# Reading the surface of SoxR with a minibinder

The target, the redox-sensitive transcriptional activator SoxR from Mycobacteriaceae: MDTHELTPGEMAHRSGVAVSALHFYEREGLIHSRRTSGNQRRYARETLRRVAFIRMSQRLGIPLARIREALATLPTDRVPTSKDWAKLSAGWRQDLDDRILHLQRLRDNLTGCIGCGCLSLKTCLLTNPGDVLAEQGPGASRL

The starting minibinder, of 69 residues: GNSLMEFAELALRFAMENGDQAVADAALRVLKLLDGDDDDDDDDDDDDELSAAARELYSKAMSRYRRYL

The predicted pose of the binder on its target:
């Protein structure tokens, strides 16, 4: 039975985060532990995947509240499957694709700007006409 | 006390609340180095690494979260 539970030290070793980070995640409601009769924390083995998800999400710049909301959609009455985890990050894939596209457009506009020698005028063009302001639109915030 | 650990935990909290990947990574690295490794092969390299990580965290966190820290 114990082969399916990890101590805090084992969790830290296998997940790559400090025990203090595990305690932080637990305080923030992102992971769960149980307590032994000696008041020692034990983590179910599937908690490793939760920590990996938290680490990946943090590296993507996803705010804590969104990470918490995503984890809260996981089933509580069974071990989450790979399908459950894939569904969880589907919105983030969309956000990443959108960011990649946005960065590609900026890169391409920068190359065009450098080619015409108007980089400082491009900065001024953000306060000036037409294509940049129309693209942003009044009241439409993308970032 | 352990004011570096407290600083790193606070920085981690603010960074994760704001989706600040760079500060969060720096804070997690400091926490991992402070948690210690069970390897005691070399203490000097680890201490230098901790000092560098702490300076990096301090620089990043203070530029963004000074009023909170």
């Amino acid at each position: 039975m114990d082969t399916h539970e990890l101590t805090p030290g084992e969790m830290a070793h296998r997940s790559g985060v400090a025990v203090s980070a595990l305690h932080f995640y637990e305080r923030e409601g992102l992971i769960h532990s149980r307590r032994t009769s000696g008041n020692q924390r034990r983590y179910a083995r599937e908690t490793l995947r939760r920590v990996a998800f938290i680490r990946m999400s943090q590296r993507l710049g996803i705010p804590l509240a969104r990470i918490r909301e995503a984890l809260a959609t996981l089933p509580t009455d069974r071990v989450p499957t790979s399908k459950d985890w894939a569904k969880l990050s589907a919105g983030w894939r969309q956000d990443l694709d959108d960011r990649i596209l946005h960065l590609q457009r900026l890169r391409d506009n920068l190359t065009g700007c450098i080619g015409c020698g108007c980089l400082s005028l491009k900065t001024c063009l953000l306060t000036n006409p037409g294509d940049v302001l129309a693209e942003q639109g009044p009241g439409a915030s993308r970032l | 006390g352990n004011s570096l650990m407290e600083f790193a935990e606070l920085a981690l909290r603010f960074a994760m609340e704001n989706g600040d990947q760079a500060v969060a990574d720096a804070a997690l690295r400091v926490l991992k180095l402070l948690d210690g490794d069970d390897d005691d092969d070399d203490d000097d390299d680890d201490d230098d690494e901790l000092s560098a990580a702490a300076r990096e965290l301090y620089s990043k966190a203070m530029s963004r979260y000074r009023r909170y820290l």

The site was largely helical. One stretch of the target ran from Gly16 to Glu28 and included the aromatic Phe24 and Tyr25, while another ran from Ile54 to Ile67 and included Arg55, Gln58, Arg59 and Leu64. The binder faced them with the first two of its three helices.

Every structure and binding outcome described here was computed, not measured. In each round, a script mutated the parent, meaning the best design so far.

## Round 1: valine in place of Gln21

Set against the starting design, this mutation gave better predicted binding. In binder helix 2, Gln21 had rested against the target's Arg59 and made a backbone hydrogen bond to its Gln58. Valine kept only the Arg59 contact, perhaps because a compact nonpolar group suited the hydrocarbon stem of arginine. The mutant became the parent.

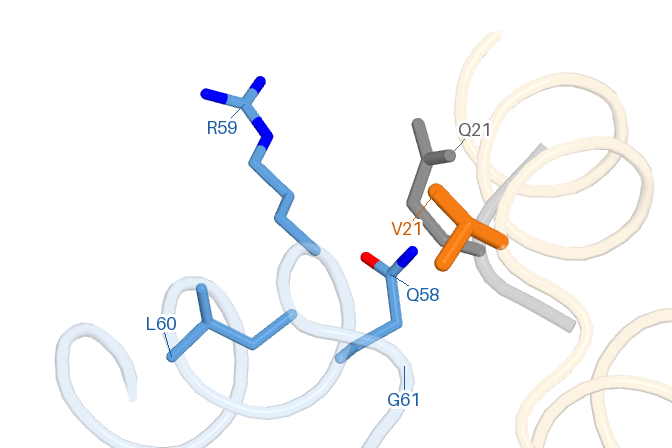
Valine in place of Gln21 near target Gln58 and Arg59, with the old side chain gray, the new one orange and target residues blue. Only one of the repeated predictions is pictured each time, with dashes for its possible hydrogen bonds; only those that persist from model to model count as bonds in the text.

## Round 2: glycine in place of Ala24

For this binder, glycine at position 24 was predicted to hinder binding severely. The alanine methyl on helix 2 had lain against the target's Gln58. Without it, the contact vanished and the binder shifted its pose. Glycine may also have loosened the helix. The parent was retained.

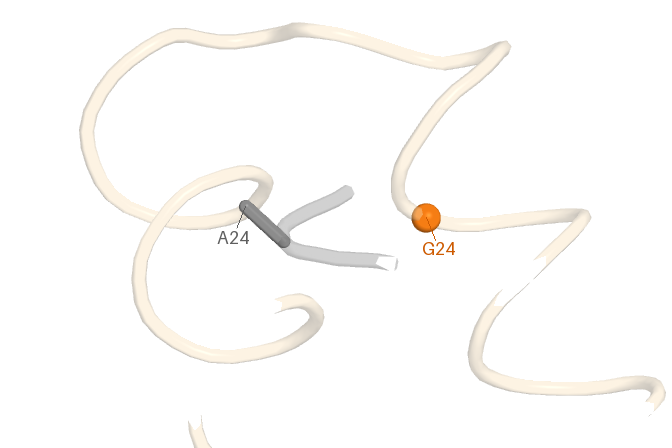
Glycine in place of Ala24, with no target residue close enough to draw.

## Round 3: glycine in place of Ala54

The Gly54 mutant was expected to bind far less avidly than the parent and was dropped. Ala54, in helix 3, had no persistent contact with the target, yet the mutant could not be placed with confidence. One possible cause was destabilization of the binder's own fold.

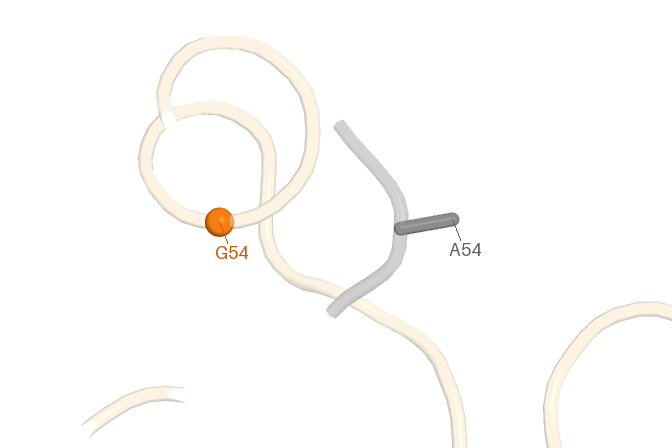
Glycine in place of Ala54, with no target residue in range.

## Round 4: alanine in place of Gly36

Against the target, the Ala36 variant performed on par with the parent in the predictions. Neither residue at this position, in the loop after helix 2, held on to the target. The parent stayed.

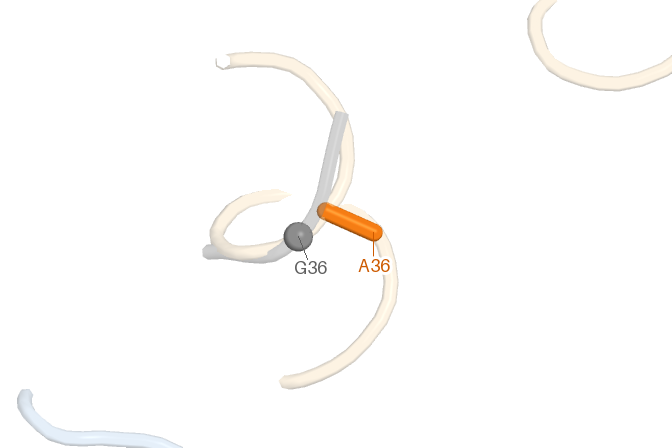
Alanine in place of Gly36, with no target residue nearby.

## Round 5: glutamate in place of Ala22

Compared with the parent, the Glu22 mutant was computed to be about equivalent and was not kept. Although it lay on helix 2, position 22 made no lasting target contact before or after, so the new charge apparently found no partner.

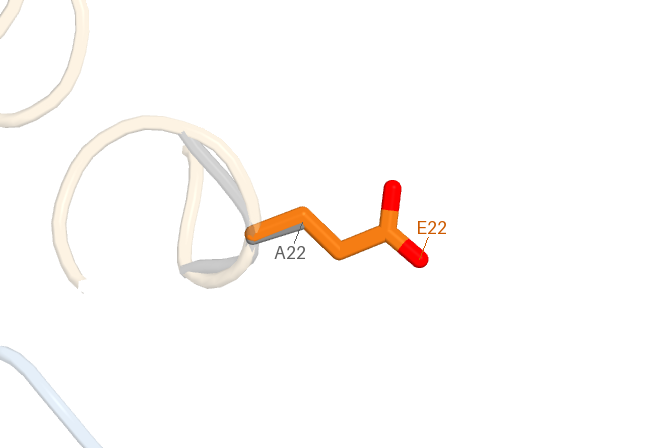
Glutamate in place of Ala22, with no target residue in view.

## Round 6: threonine in place of Arg13

Threonine at position 13 greatly hindered predicted binding and was discarded. From helix 1, Arg13 had leaned on the target's Phe24 and formed a salt bridge with its Glu28. Threonine still touched the ring but lacked the reach and charge for the bridge. Its weaker preference for helices may have added to the cost.

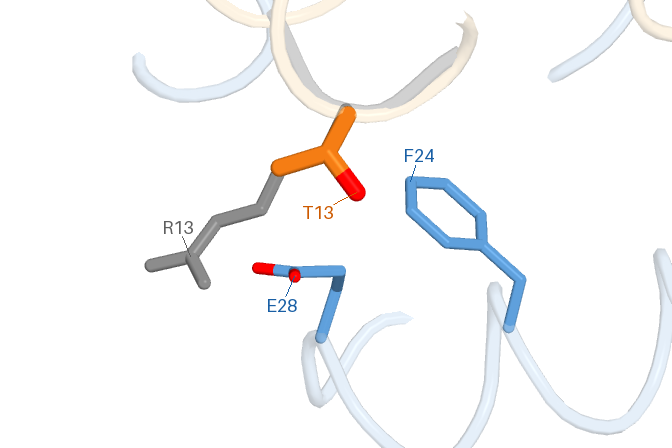
Threonine in place of Arg13, beside target Phe24 and Glu28.

## Round 7: methionine in place of Leu31, glutamine in place of Tyr68

This double mutant was expected to bind more avidly than the parent. On helix 2, Leu31 had touched the target's Ala21, and the longer, flexible methionine reached Ser20 as well. Position 68, in helix 3, stayed clear of the interface. The wider contact was a plausible explanation, but neither mutation was tested alone. Both were carried into the new parent.

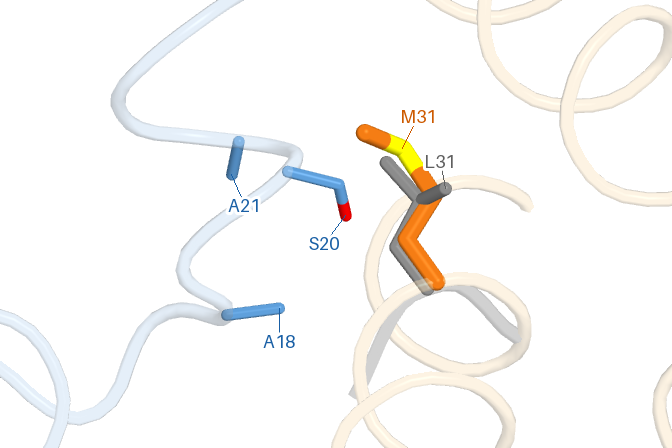
Methionine in place of Leu31, near target Ala18, Ser20 and Ala21.

## Round 8: phenylalanine in place of Val21

The Phe21 variant performed worse than the parent in the modelling. It kept valine's contact with the target's Arg59, added one with Gly61 and regained the backbone hydrogen bond to Gln58. More contact thus brought no benefit. Like glutamine, phenylalanine may have been too large to sit comfortably here, and valine remained.

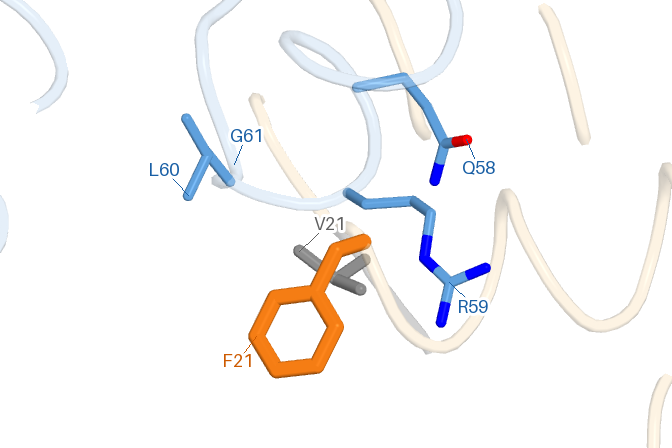
Phenylalanine in place of Val21, near target Gln58, Arg59 and Gly61.

## Round 9: threonine in place of Ala24

Relative to the parent, the Thr24 mutant came out about equal in predicted binding. Threonine preserved the packing against the target's Gln58, though the binder's Asp25 lost its hydrogen bond to that residue. Together with the glycine result, this suggested that position 24 needed a side chain but allowed some latitude. Alanine was kept.

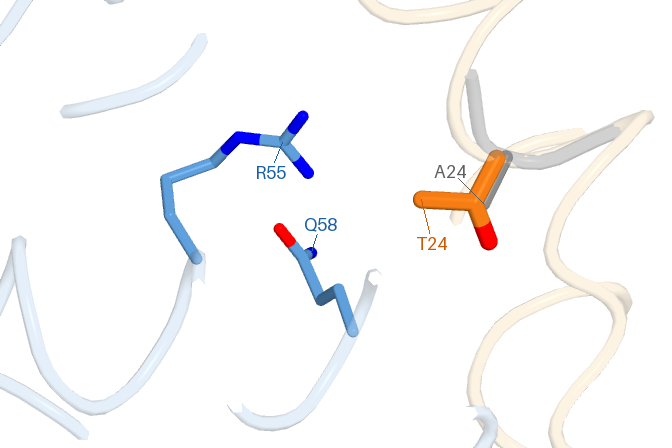
Threonine in place of Ala24, beside target Arg55 and Gln58.

## Round 10: glutamate in place of Leu28

Glutamate at binder position 28 hindered modelled binding and was rejected. Leucine, on helix 2, had packed against the target's Arg55. Glutamate formed a salt bridge with that arginine and a hydrogen bond to the target's Tyr25, but the binder's Asp25 lost its own bridge to Arg55. The mutation seemed to exchange one ion pair for another while giving up nonpolar packing.

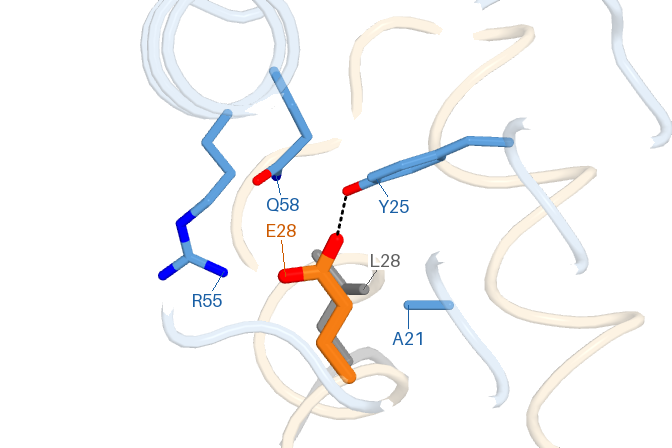
Glutamate in place of Leu28, near target Tyr25 and Arg55.

## Round 11: arginine in place of Ser59, glycine in place of Arg66

This mutant was expected to bind much as the parent did. Both positions lay in binder helix 3, and neither engaged the target steadily in either form. The parent was left unchanged.

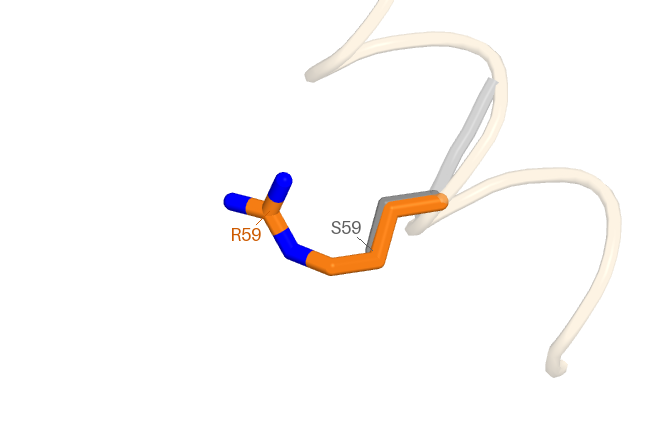
Arginine in place of the binder's Ser59, with no target residue in range.

## Round 12: tyrosine in place of Leu12, methionine in place of Asp35

The variant performed far worse than the parent in the predictions, and no reliable pose emerged. Leu12, on helix 1, had rested on the target's Phe24. Asp35, on helix 2, had touched the target's Ala18 and hydrogen-bonded to the backbone of Val19 and Ser20 and to the Ser20 side chain. Methionine could not replace that carboxylate, and tyrosine may have crowded Phe24, but the effects could not be separated. Neither was kept.

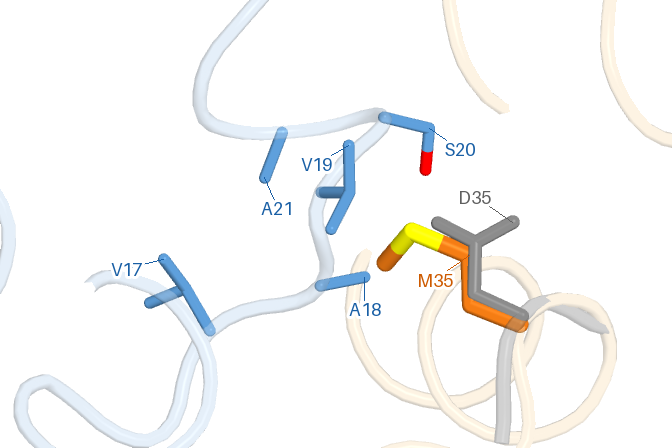
Methionine in place of Asp35, near target Ala18, Val19 and Ser20.

## Round 13: serine in place of Arg13, asparagine in place of Met16

Next to the parent, this pair was computed to be far worse, leaving the binder's placement uncertain. Arg13 had lain against the target's Phe24. Met16, also on helix 1, had nestled among target Phe24, Tyr25, Gln58 and Leu64, with a backbone-to-backbone hydrogen bond to Leu64. Short polar residues probably covered this largely hydrophobic surface poorly. Both were dropped.

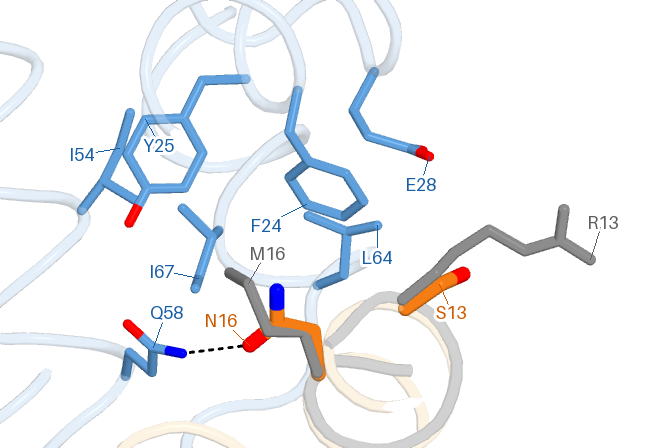
Serine in place of Arg13 and asparagine in place of Met16, near target Phe24, Tyr25, Gln58 and Leu64.

## Round 14: tryptophan in place of Asn18, valine in place of Lys32

Together, these mutations sharply hindered predicted binding, and no dependable complex was found. Asn18, on helix 1, had only grazed the target's Pro138, while Lys32, on helix 2, had hydrogen-bonded to the backbone of target Gly16. Tryptophan's bulk, the loss of lysine's amine, or both could have been responsible. The parent stood.

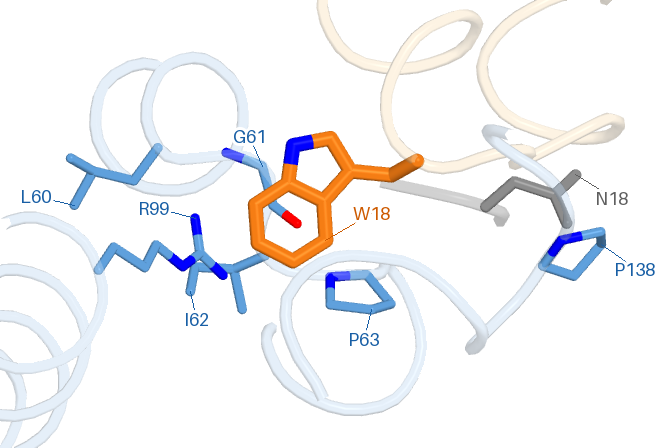
Tryptophan in place of Asn18, near target Gly61, Pro63 and Pro138.

## Round 15: valine in place of Met5

The Val5 mutant was expected to bind about as avidly as the parent. Methionine, early in helix 1, had packed against the target's Ser20, which the shorter valine merely brushed. The binder's Asp35 also lost its hydrogen bonds to Ser20, so those interactions appeared dispensable here. Methionine stayed.

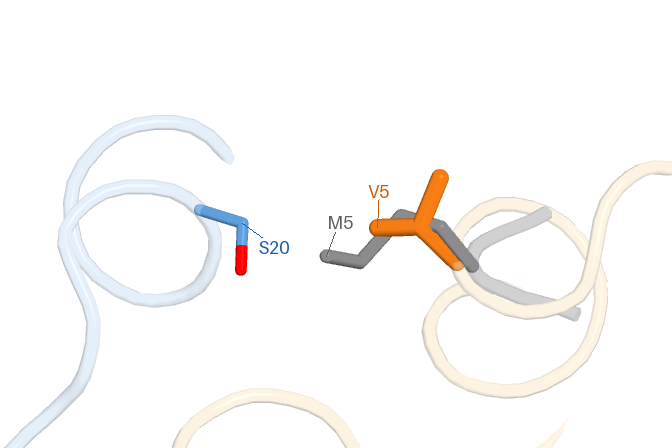
Valine in place of Met5, beside target Ser20.

## Round 16: leucine in place of Glu9, arginine in place of Asp25

This variant performed far below the parent in the modelling and had no trustworthy pose. Glu9, on helix 1, had formed a salt bridge with the target's Arg27. Asp25, on helix 2, had paired with target Arg55 and hydrogen-bonded to Gln58. Removing both acids and bringing a positive charge toward Arg55 probably spoiled the charge complementarity, though each mutation's share was unknown. Neither was retained.

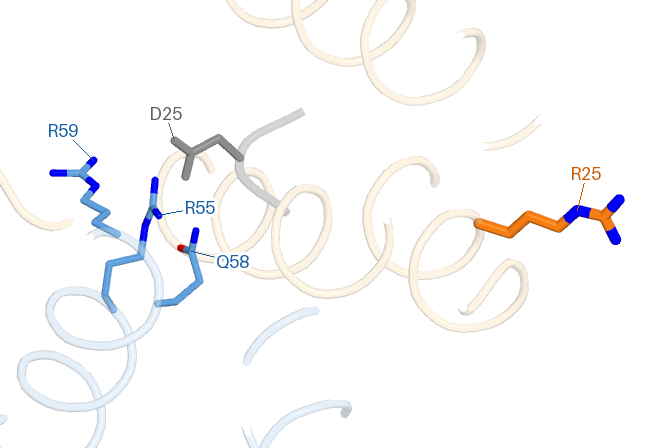
Arginine in place of Asp25, near target Arg55, Gln58 and Arg59.

## Round 17: glycine in place of Asp41

In comparison with the parent, predicted binding of the Gly41 mutant was about the same. The position lay in the binder's acidic loop, and neither residue made a sustained target contact. The mutation was not adopted.

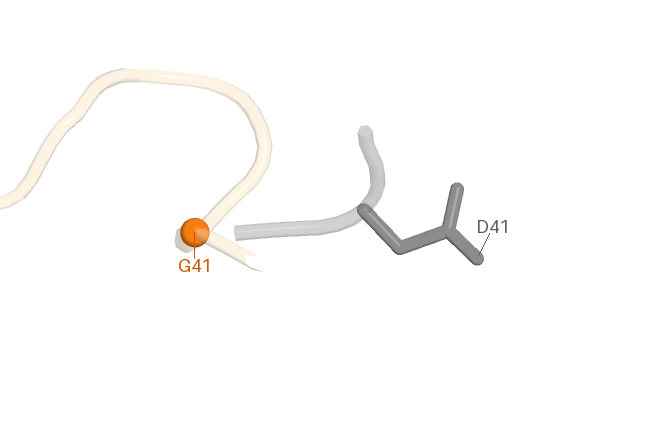
Glycine in place of Asp41, with no target residue nearby.

## Round 18: isoleucine in place of Met16

Isoleucine at position 16 was predicted to hinder binding greatly. It kept the contacts with target Gln58 and Leu64, including the backbone hydrogen bond, but no longer reached Phe24 or Tyr25. A new backbone hydrogen bond from the binder's Val21 to Gln58 did not compensate. Methionine's long, unbranched chain apparently mattered as well as its hydrophobicity, and it was retained.

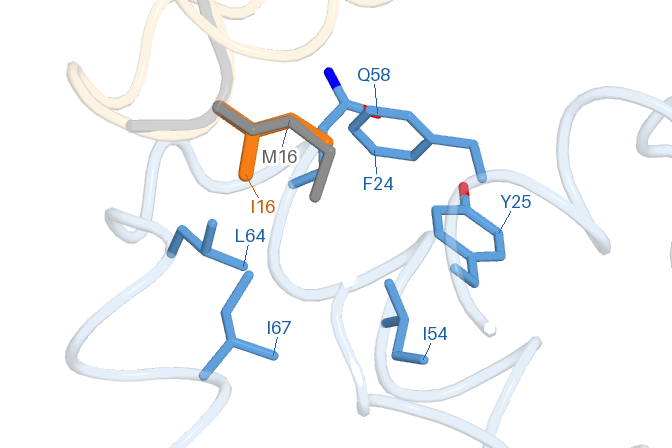
Isoleucine in place of Met16, among target Phe24, Tyr25, Gln58 and Leu64.

## Round 19: isoleucine in place of Leu12, leucine in place of Met31

The double mutant was expected to bind far less avidly than the parent and was set aside. Ile12 still touched the target's Phe24, while Leu31 kept Ala21 but lost Ser20. The binder's Lys32 also lost its hydrogen bond to the target's Gly16 backbone, and Asp35 its bond to the Ser20 side chain. This fitted a preference for Met31, although branching close to the backbone at position 12 could also have contributed.

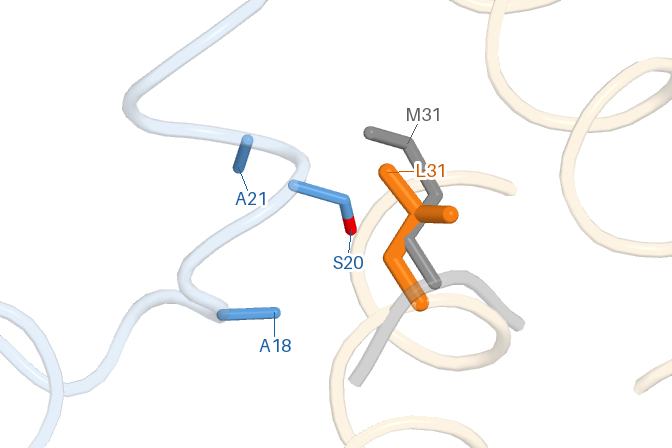
Leucine in place of Met31, near target Ala18, Ser20 and Ala21.

## The final design

The best design overall came from round 7. It carried valine in place of Gln21, methionine in place of Leu31 and glutamine in place of Tyr68. Its predicted binding was far better than that of the starting design, and its interface was modelled with confidence.

The final sequence: GNSLMEFAELALRFAMENGDVAVADAALRVMKLLDGDDDDDDDDDDDDELSAAARELYSKAMSRYRRQL

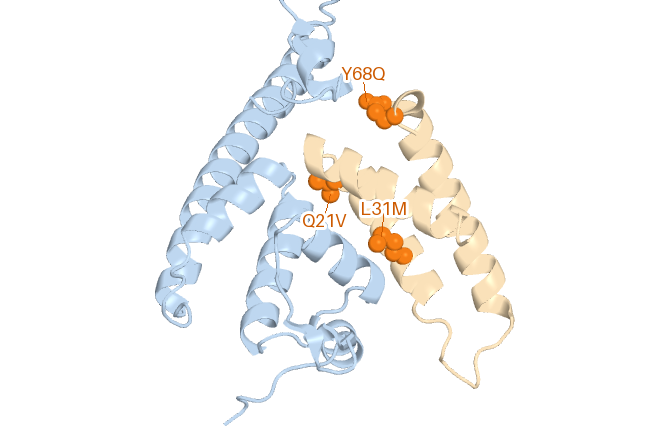
The whole final complex, with the target pale blue, the binder pale orange and side chains that differ from the start as orange spheres.

## What the target wanted from a binder

On binder helix 1, the predictions favored a long, flexible hydrophobic residue, Met16, spanning target Phe24, Tyr25, Gln58 and Leu64, with Leu12 and the long Arg13 also covering Phe24. On helix 2, they favored compact Val21 against target Arg59, alanine or threonine at 24 against Gln58, and nonpolar Leu28 against Arg55. Met31 over target Ser20 and Ala21 was supported only by paired mutations.

The same caveat applied to the polar contacts: binder Glu9 and Asp25 opposite target Arg27 and Arg55, and binder Lys32 and Asp35 bonding to the target backbone at Gly16, Val19 and Ser20. Binder positions 5, 22, 36, 41, 59 and 66 tolerated the changes tried.

The predictions argued against glycine at binder positions 24 and 54, shorter branched residues at 13 and 16, an aromatic ring at 21, and an acid at 28 competing for the target's Arg55.